The target is tRNA(Phe) 7-((3-amino-3-carboxypropyl)-4-demethylwyosine(37)-N(4))-methyltransferase from Euryarchaeota.

Target sequence: MFEKRKEAVMFKLAEAINENKVDPEILETLKLINSKKKYYTTSSCAGRIVLIWMPELGDKKGSVFLGKWHRKIKYEELTESLRFRDSGVVFLISQSPIIHVASYDLKSAIEIRDLAFSCGFKNSGIKSISNKIIVEILSTERIDVPLGERELLVNEEYLRFLVKYANKALEKSRKKLEKLNKKLKESL

Starting minibinder sequence: DEDAVFNSLSDEEKQIVRDYFGYIENESAEAKSDLNYALEEYKESGSDSLSDLFWYMTFFYGV

Here is the predicted structure of the unmutated complex.
Amino acid sequence: MFEKRKEAVMFKLAEAINENKVDPEILETLKLINSKKKYYTTSSCAGRIVLIWMPELGDKKGSVFLGKWHRKIKYEELTESLRFRDSGVVFLISQSPIIHVASYDLKSAIEIRDLAFSCGFKNSGIKSISNKIIVEILSTERIDVPLGERELLVNEEYLRFLVKYANKALEKSRKKLEKLNKKLKESL
Amino acid sequence: DEDAVFNSLSDEEKQIVRDYFGYIENESAEAKSDLNYALEEYKESGSDSLSDLFWYMTFFYGV
Repeated sequence: MFEKRKEAVMFKLAEAINENKVDPEILETLKLINSKKKYYTTSSCAGRIVLIWMPELGDKKGSVFLGKWHRKIKYEELTESLRFRDSGVVFLISQSPIIHVASYDLKSAIEIRDLAFSCGFKNSGIKSISNKIIVEILSTERIDVPLGERELLVNEEYLRFLVKYANKALEKSRKKLEKLNKKLKESL
Repeated sequence: DEDAVFNSLSDEEKQIVRDYFGYIENESAEAKSDLNYALEEYKESGSDSLSDLFWYMTFFYGV
């Protein structure tokens, strides 16, 4: 059952990679995880920097994406995308890479979670233990900062700092993938 | 309604949704609504990236 599921997923993943439907920055990590008999990856992203308007704090439904980048950005890209409305809040968000890994059994799930912990993916956890045993590999780098209501409420100096900080958070989280890759080559 | 957006997805996209949905064995009606909202946002974006689909699901799905 697990081996058949893995075989089917690997076939589909190869097609998706050939069609450029998978973030390139995470491909080596996916290959290394999928090389292990006891694991296969189901879903992944390499992180995003997002500029978003929300109707109110914490209410993501009804939001409007003003910009979404899977790379570092320039200050000008952010300012060109800034739009305020008569209500709601505009946020700058930076999110780390996320990988979902199906594991053969609970022991294997704990092992890859702990490996990820050792590489700085300290928000990693076991998401499911029922039909599929799923591990979420997730680091700690994150920005979730309101920029204003109706108008920008931070000055230019601080906004430039926020762009640099968002870029650094994304870069640091992606460099943790390099450490994870090294550990995956050595173990499991 | 919720099946219409799912049925419009490619086979690869459907598999990602099924894998995500299967992570939570007894999803509440609220959790399913969040996933359907994320699927609508993904489709409206015009993206064909599976990494984007996954990102939309994680972004809108409650944590």

Every structure and outcome here is a computed prediction, and none has been measured in a laboratory.

## Variant 1: positions 25 and 37

Changing the binder's Glu25 to Asp and Tyr37 to Pro makes predicted binding drop sharply. In the parent sequence, Glu25 lies in a loop against target Ser130, while Tyr37, in helix 3, rests on target Lys61 and hydrogen-bonds to the backbone of Gly62. The variant has no reliable pose. Proline removes the ring and probably disturbs the helix, though the shorter Asp25 may contribute. Both changes are discarded.

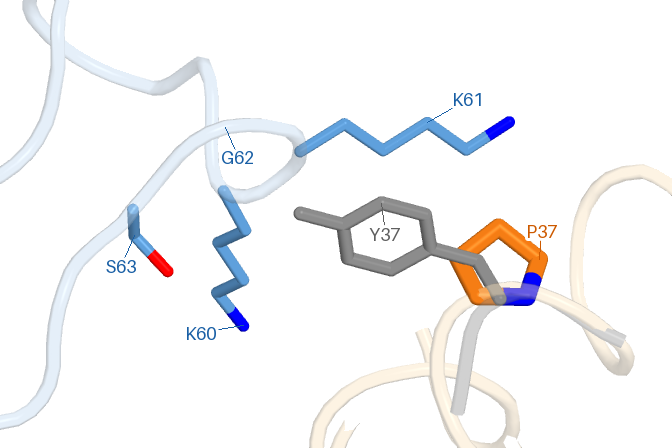
Tyr37 to Pro is overlaid near target Lys60, Lys61, Gly62 and Ser63, with the old side chain gray, the new one orange and target residues blue. Each close-up shows one of several predicted models, with close polar atoms joined by dashes; the text counts only contacts that most of the models share.

## Variant 2: positions 19 and 41

The variant with Asp19 to Gly and Glu41 to Asp is predicted to engage the target far less strongly than the parent sequence. Asp19, in helix 2, forms a salt bridge with target Lys132, whereas Glu41, in helix 3, only grazes target Phe65. No dependable complex emerges. Glycine is the likelier cause, since it removes the charge and tends to loosen helices. Neither change is kept.

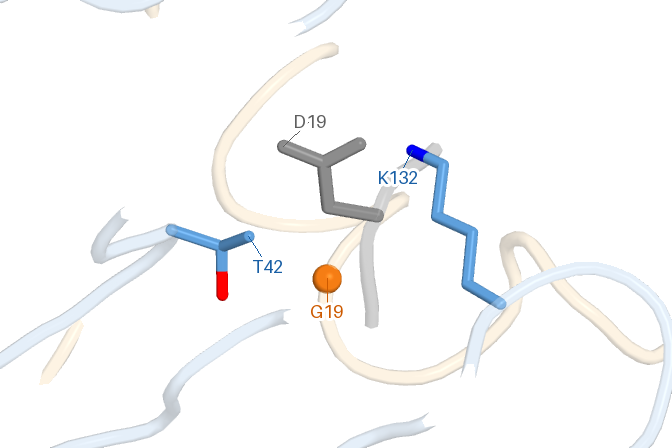
Asp19 to Gly is overlaid near target Thr42 and Lys132.

## Variant 3: positions 48 and 56

For Asp48 to Val with Tyr56 to Phe, the computed result is a large loss of binding. The loop residue Asp48 normally lies against target Lys21, and Tyr56, in helix 4, against target Phe65 and Lys68. The variant's placement is uncertain. Each change strips a polar group from beside a lysine, which may explain the loss, and the parent sequence stands.

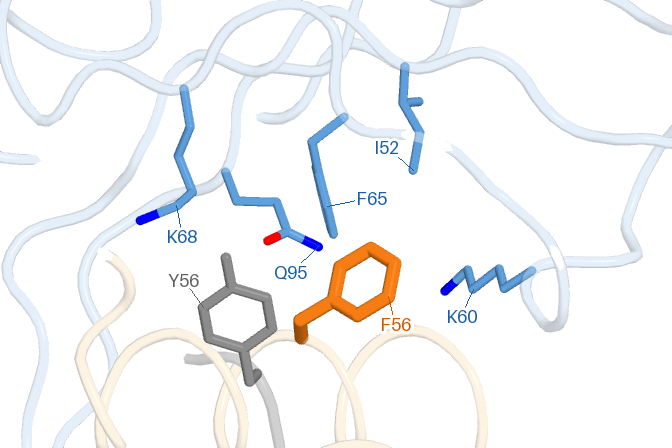
Tyr56 to Phe is overlaid among target Ile52, Lys60, Phe65, Lys68 and Gln95.

## Variant 4: positions 16 and 23

Ile16 to Val together with Tyr23 to Phe is predicted to be beneficial. Both sit in helix 2. Ile16 brushes target Thr42 and Ser43, and valine brushes only Ser43. Tyr23 hydrogen-bonds to target Thr42 and lies against His100 and Ile134; phenylalanine gives up that bond and settles against His100 and Lys127. The ring may sit more comfortably without a hydroxyl to satisfy, but the gain belongs to the pair. This variant becomes the parent sequence.

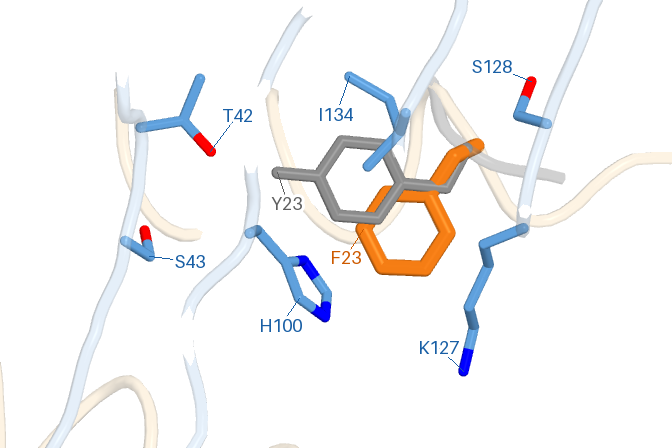
Tyr23 to Phe appears with target Thr42, His100, Lys127 and Ile134.

## Variant 5: positions 52 and 59

With Asp52 to Glu and Phe59 to Leu, both in helix 4, the binder is expected to grip the target much worse. Glu52 keeps aspartate's salt bridges to target Arg48 and Lys68, although binder Tyr56 now hydrogen-bonds to that lysine instead of packing on it. Phe59 fills a largely nonpolar site formed by target Ile52, Lys60, Phe65, Ile93 and Gln95. Leucine reaches only Lys60 and Phe65, so poorer filling plausibly accounts for part of the loss. The pair is set aside.

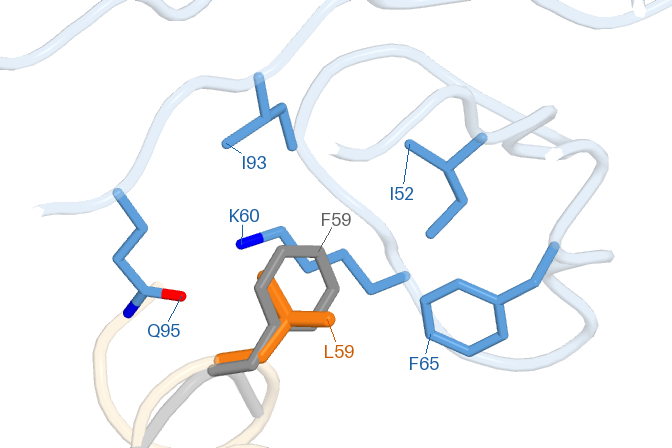
Phe59 to Leu appears among target Ile52, Lys60, Phe65, Ile93 and Gln95.

## Variant 6: positions 20 and 23

Changing Tyr20 to Arg and Phe23 back to Tyr lowers modelled binding steeply. Arg20, in helix 2, touches target His100 as the tyrosine did. The restored Tyr23 leaves target Lys127, hydrogen-bonds to His100 and Ser128, and lies against Ile134. These new bonds bring no net benefit. Arginine may be a poor substitute for a ring beside the histidine, but its effect is not isolated. The parent sequence is retained.

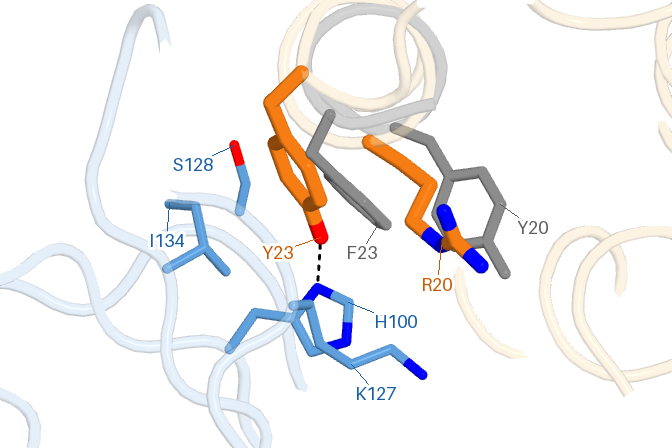
Tyr20 to Arg and Phe23 to Tyr appear with target His100, Lys127, Ser128 and Ile134.

## Variant 7: positions 52 and 63

The variant carrying Asp52 to Phe and Val63 to Pro is predicted to bind far more weakly than the parent sequence. Phenylalanine cannot replace the salt bridges from Asp52 to target Arg48 and Lys68, and proline alters the binder's last residue, which rests on target Lys60. No trustworthy pose is found. Putting a neutral ring between positive charges seems the greater liability. Neither change goes forward.

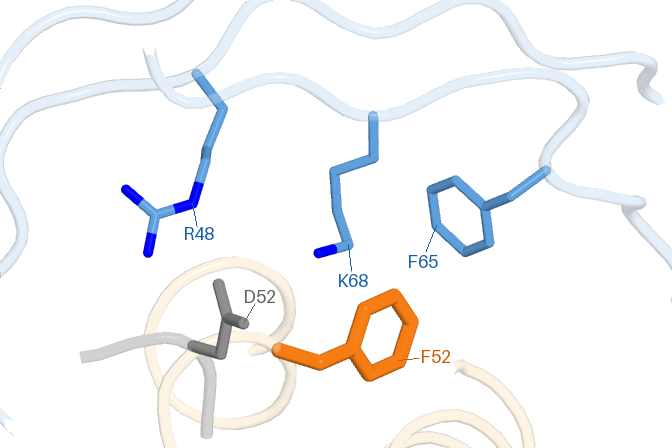
Asp52 to Phe is overlaid near target Arg48, Phe65 and Lys68.

## Variant 8: positions 37 and 51

For Tyr37 to Trp with Ser51 to Lys, the prediction is a heavy loss of binding. Ser51, early in helix 4, fits closely against target Asp23 and Cys45 and hydrogen-bonds to the backbones of Lys21, Asp23 and Ser44. The variant cannot be placed with confidence. Lysine is probably too long for this niche, and tryptophan may not reproduce the bond from Tyr37 to target Gly62. Both are dropped.

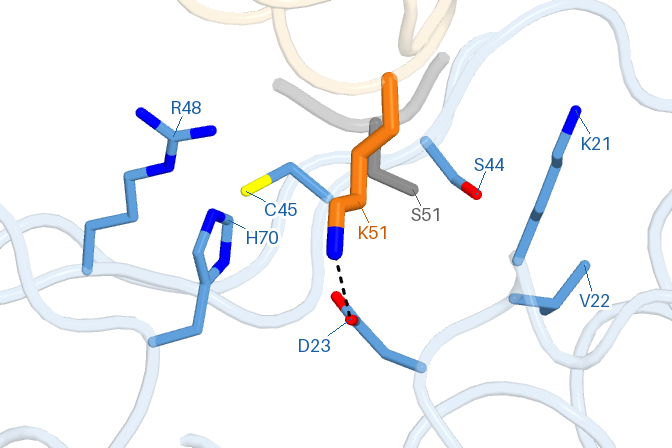
Ser51 to Lys appears with target Lys21, Asp23, Ser44, Cys45 and Arg48.

## Variant 9: positions 23 and 59

Phe23 to Asp combined with Phe59 to Glu is computed to be strongly detrimental. The parent's rings lie against target His100 and Lys127 and in the site around target Ile52, Phe65 and Ile93, respectively. With acids in their place, no convincing complex forms. Burying a carboxylate costs its hydration, so the nonpolar site around position 59 is likely to be especially unsuitable. The phenylalanines stay.

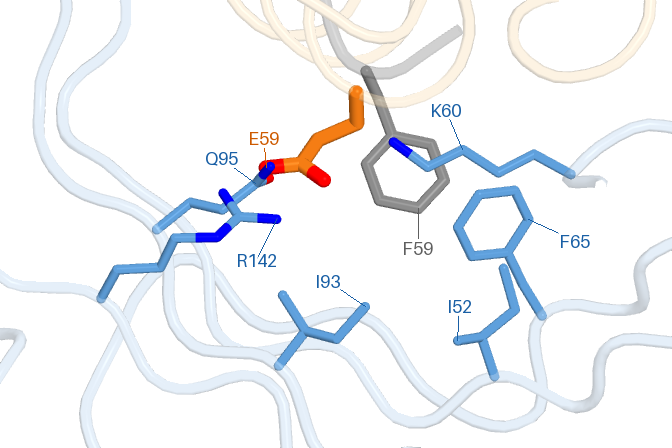
Phe59 to Glu is overlaid among target Ile52, Lys60, Phe65, Ile93 and Gln95.

## Variant 10: positions 34 and 59

With Asp34 to Asn and Phe59 to Val, the binder's predicted grip is worse. Asp34, in helix 3, forms a salt bridge with target Lys61, which neutral asparagine only skims. Val59 keeps its contacts with target Lys60 but loses Ile52, Phe65, Ile93 and Gln95. Either loss could matter, and the pair is discarded. The decline is milder than in variant 5 despite a smaller residue at 59, which casts suspicion on that variant's Glu52.

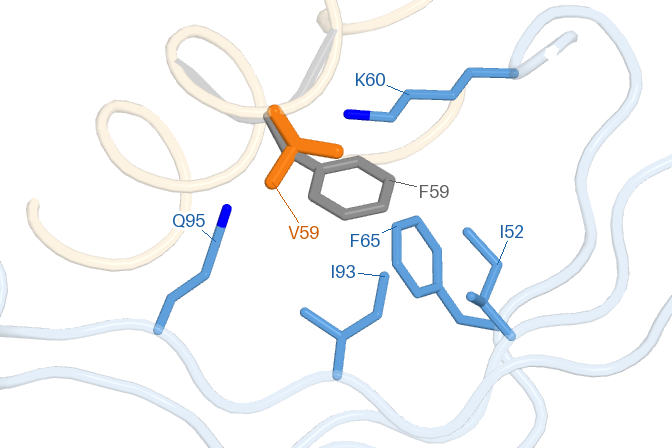
Phe59 to Val appears among target Ile52, Lys60, Phe65, Ile93 and Gln95.

## Variant 11: positions 49 and 52

Changing Ser49 to Leu and Asp52 to Glu causes a large fall in computed binding. Ser49, in the loop before helix 4, lightly touches target Lys21 and Asp23, and Asp52 pairs with target Arg48 and Lys68. The variant has no well-defined pose. Leucine may crowd the loop, or glutamate may hold its charge too far out. The parent sequence remains.

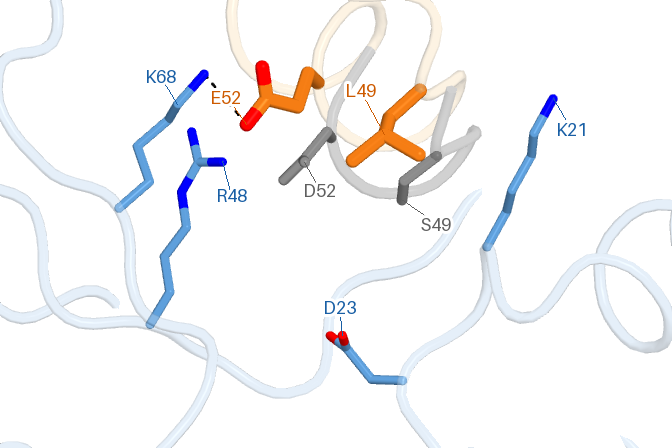
Ser49 to Leu and Asp52 to Glu appear with target Lys21, Asp23, Arg48 and Lys68.

## Variant 12: positions 50 and 52

The variant with Leu50 to Phe and Asp52 to Glu is expected to engage the target much less strongly than the parent sequence. Phe50 preserves leucine's packing and backbone hydrogen bond with target Lys21. Glu52 keeps its salt bridges and adds a hydrogen bond to target His70. Elsewhere, binder Glu12 loses a salt bridge to target Lys21 but also moves away from the like charges of Glu15 and Glu19. These contacts do not explain so large a loss. Neither change is adopted.

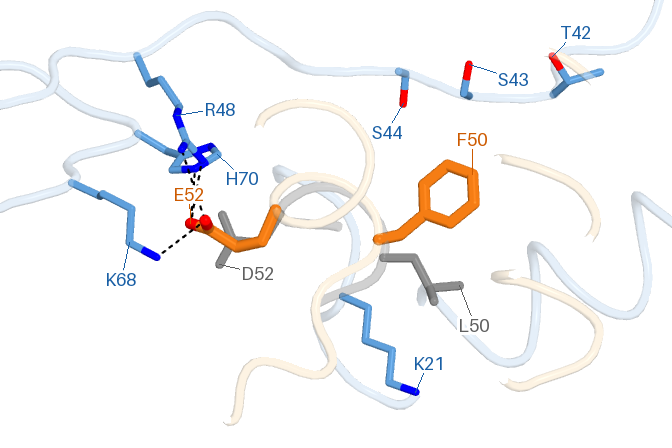
Leu50 to Phe and Asp52 to Glu appear with target Lys21, Ser44, Arg48, Lys68 and His70.

## Variant 13: positions 49 and 52

For Ser49 to Ala with Asp52 to Glu, the modelled result is a severe loss of binding, and the parent sequence stands. The pose is too uncertain to show what becomes of the contacts with target Lys21, Asp23, Arg48 and Lys68. Alanine is unlikely to crowd the loop, though it lacks serine's hydroxyl. Every variant containing Glu52 has fared much worse, whatever the accompanying change, suggesting that side-chain length matters here as well as charge.

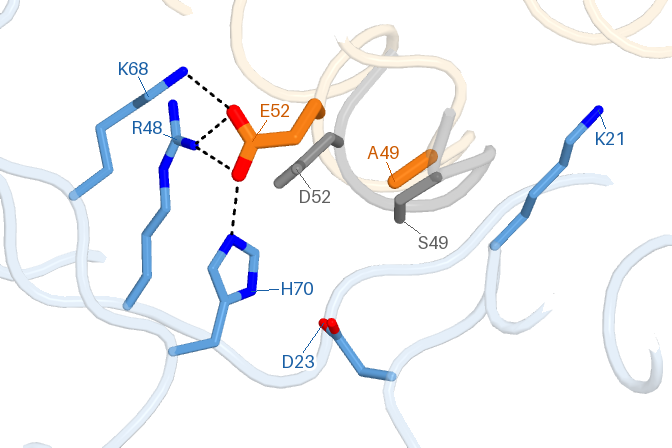
Ser49 to Ala and Asp52 to Glu appear with target Lys21, Asp23, Arg48, Lys68 and His70.

## Variant 14: positions 29 and 63

Ala29 to Glu together with Val63 to Arg is predicted to be favorable. Position 29, in helix 3, has no lasting target contact before or after. Arg63 gives up valine's contact with target Lys60 and comes near target Arg142, a like charge, while binder Glu25 gains a hydrogen bond to the backbone of target Ser130. That bond may help, but the changed residues' own contacts do not account for the gain. Both changes enter the parent sequence.

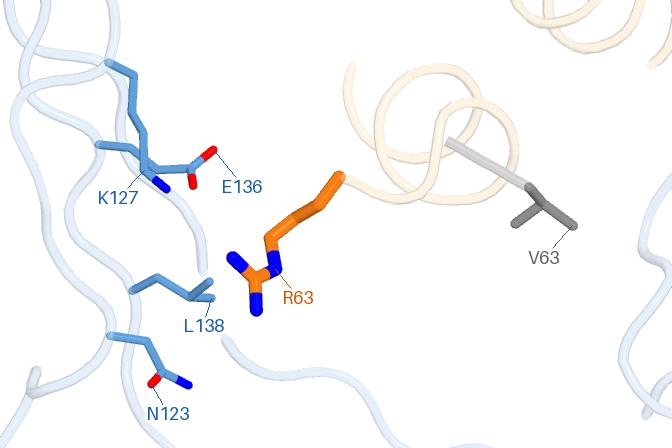
Val63 to Arg is overlaid near target Asn123, Lys127, Glu136 and Leu138.

## Variant 15: positions 26 and 41

With Asn26 to Asp and Glu41 to Gln, the binder grips the target better in the model. Loop position 26 makes no steady contact, and Gln41, like glutamate, only grazes target Ser63 and Phe65. Nearby, binder Tyr37 gains hydrogen bonds and packing with target Lys60 and a hydrogen bond to Ser63, while binder Asp34 loses its salt bridge to target Lys61. The benefit may be indirect, through a better seating of helix 3 against this target loop. This variant becomes the parent sequence.

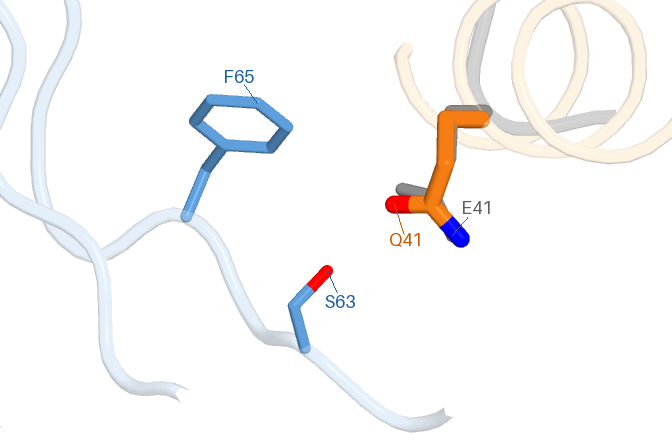
Glu41 to Gln appears with target Ser63 and Phe65.

## Variant 16: positions 57 and 58

Changing Met57 to Ile and Thr58 to Val reduces predicted binding. Both lie in helix 4, where position 57 makes no steady target contact and Val58 meets target Ile98 just as threonine does. Among other shifts, binder Phe23 loses target Glu136, and binder Glu25 loses a hydrogen bond to target Ser128. The substitutions may subtly alter how the binder's helices pack together. They are not retained.

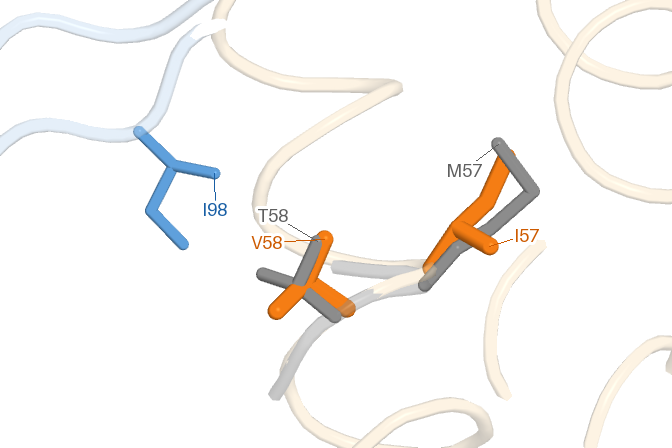
Met57 to Ile and Thr58 to Val appear beside target Ile98.

## Variant 17: positions 2 and 58

The variant with Glu2 to Asp and Thr58 to Val is predicted to bind less strongly than the parent sequence. Position 2, in helix 1, has no regular contact with the target. Val58 again touches target Ile98, but binder Tyr37 loses its recently gained contacts with target Lys60 and Ser63. The recurring decline hints that threonine suits position 58 better, even beside a nonpolar partner. Both changes are discarded.

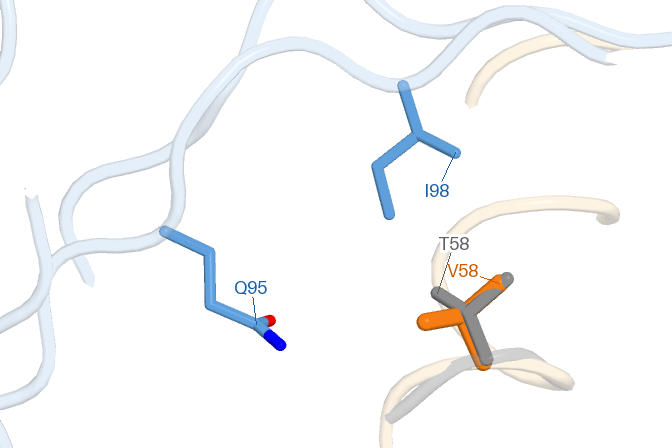
Thr58 to Val appears with target Gln95 and Ile98.

## Variant 18: positions 44 and 57

For Glu44 to Lys with Met57 to Ile, the computed result is a loss of binding. Neither position 44, in helix 3, nor position 57 touches the target consistently. Binder Asp34 regains its salt bridge to target Lys61, but binder Phe23 and Glu25 lose target Glu136 and Ser128, respectively. The same losses in variant 16 suggest an indirect effect of Ile57, although the charge reversal may also count. The parent sequence is unchanged.

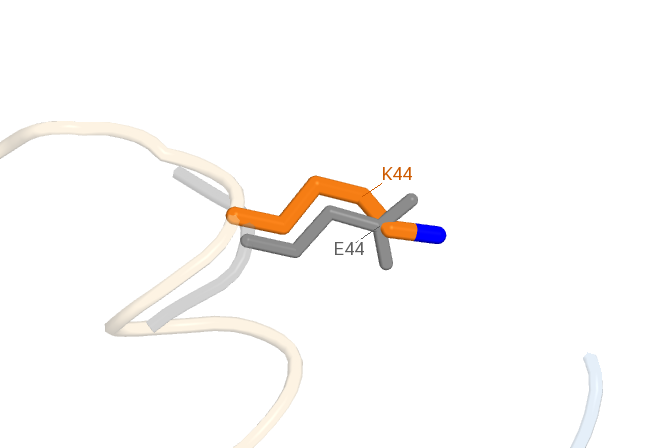
Glu44 to Lys is shown with no target residue close enough to draw.

## The resulting design

The best design is variant 15, which carries Ile16 to Val, Tyr23 to Phe, Asn26 to Asp, Ala29 to Glu, Glu41 to Gln and Val63 to Arg. It has a confidently modelled interface and is predicted to bind far better than the starting binder.

Final sequence: DEDAVFNSLSDEEKQVVRDYFGFIEDESEEAKSDLNYALEQYKESGSDSLSDLFWYMTFFYGR

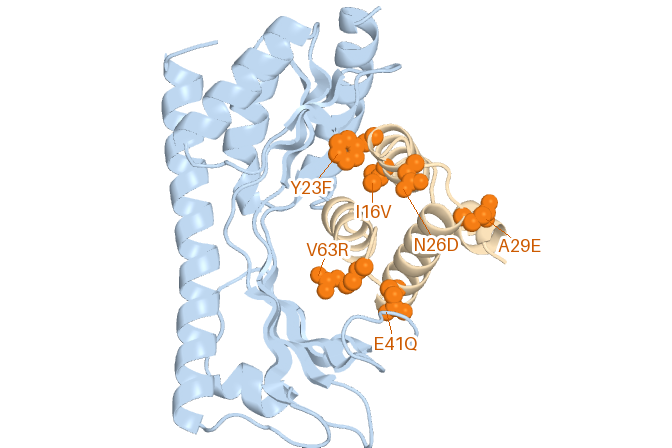
The final complex shows the target in pale blue, the binder in pale orange and side chains that differ from the start as orange spheres.

## What the predictions favor

Helix 4 carries the center of the interface. The predictions favor a large aromatic residue at binder position 59, against target Ile52, Met54, Phe65, Ile93 and Gln95. They favor a small serine at 51, bonded to the target backbone, and a short aspartate at 52, facing target Arg48, Lys68 and His70. Tyr56 and Thr58 are best left in place. Binder Phe54, Trp55 and Phe60 also pack against the target, but their importance is untested.

On the flanks, the favored binder has rings at 20 and 23 against target His100, preferably phenylalanine at 23. It keeps Asp19 paired with target Lys132, Glu25 bonded to target Ser128 and Ser130, and Tyr37 against the target loop from Lys60 to Ser63. In the final model, binder Arg63 also pairs with target Asp144, which may offset the nearby Arg142.

Because changes come in pairs, each individual preference is an inference. The predictions argue against glycine at 19 or proline at 37, smaller or acidic residues at 59, and a long side chain at 51. They also discourage conservative-looking changes such as Asp52 to Glu, Thr58 to Val and Met57 to Ile, which can preserve the local contacts and still accompany weaker predicted binding.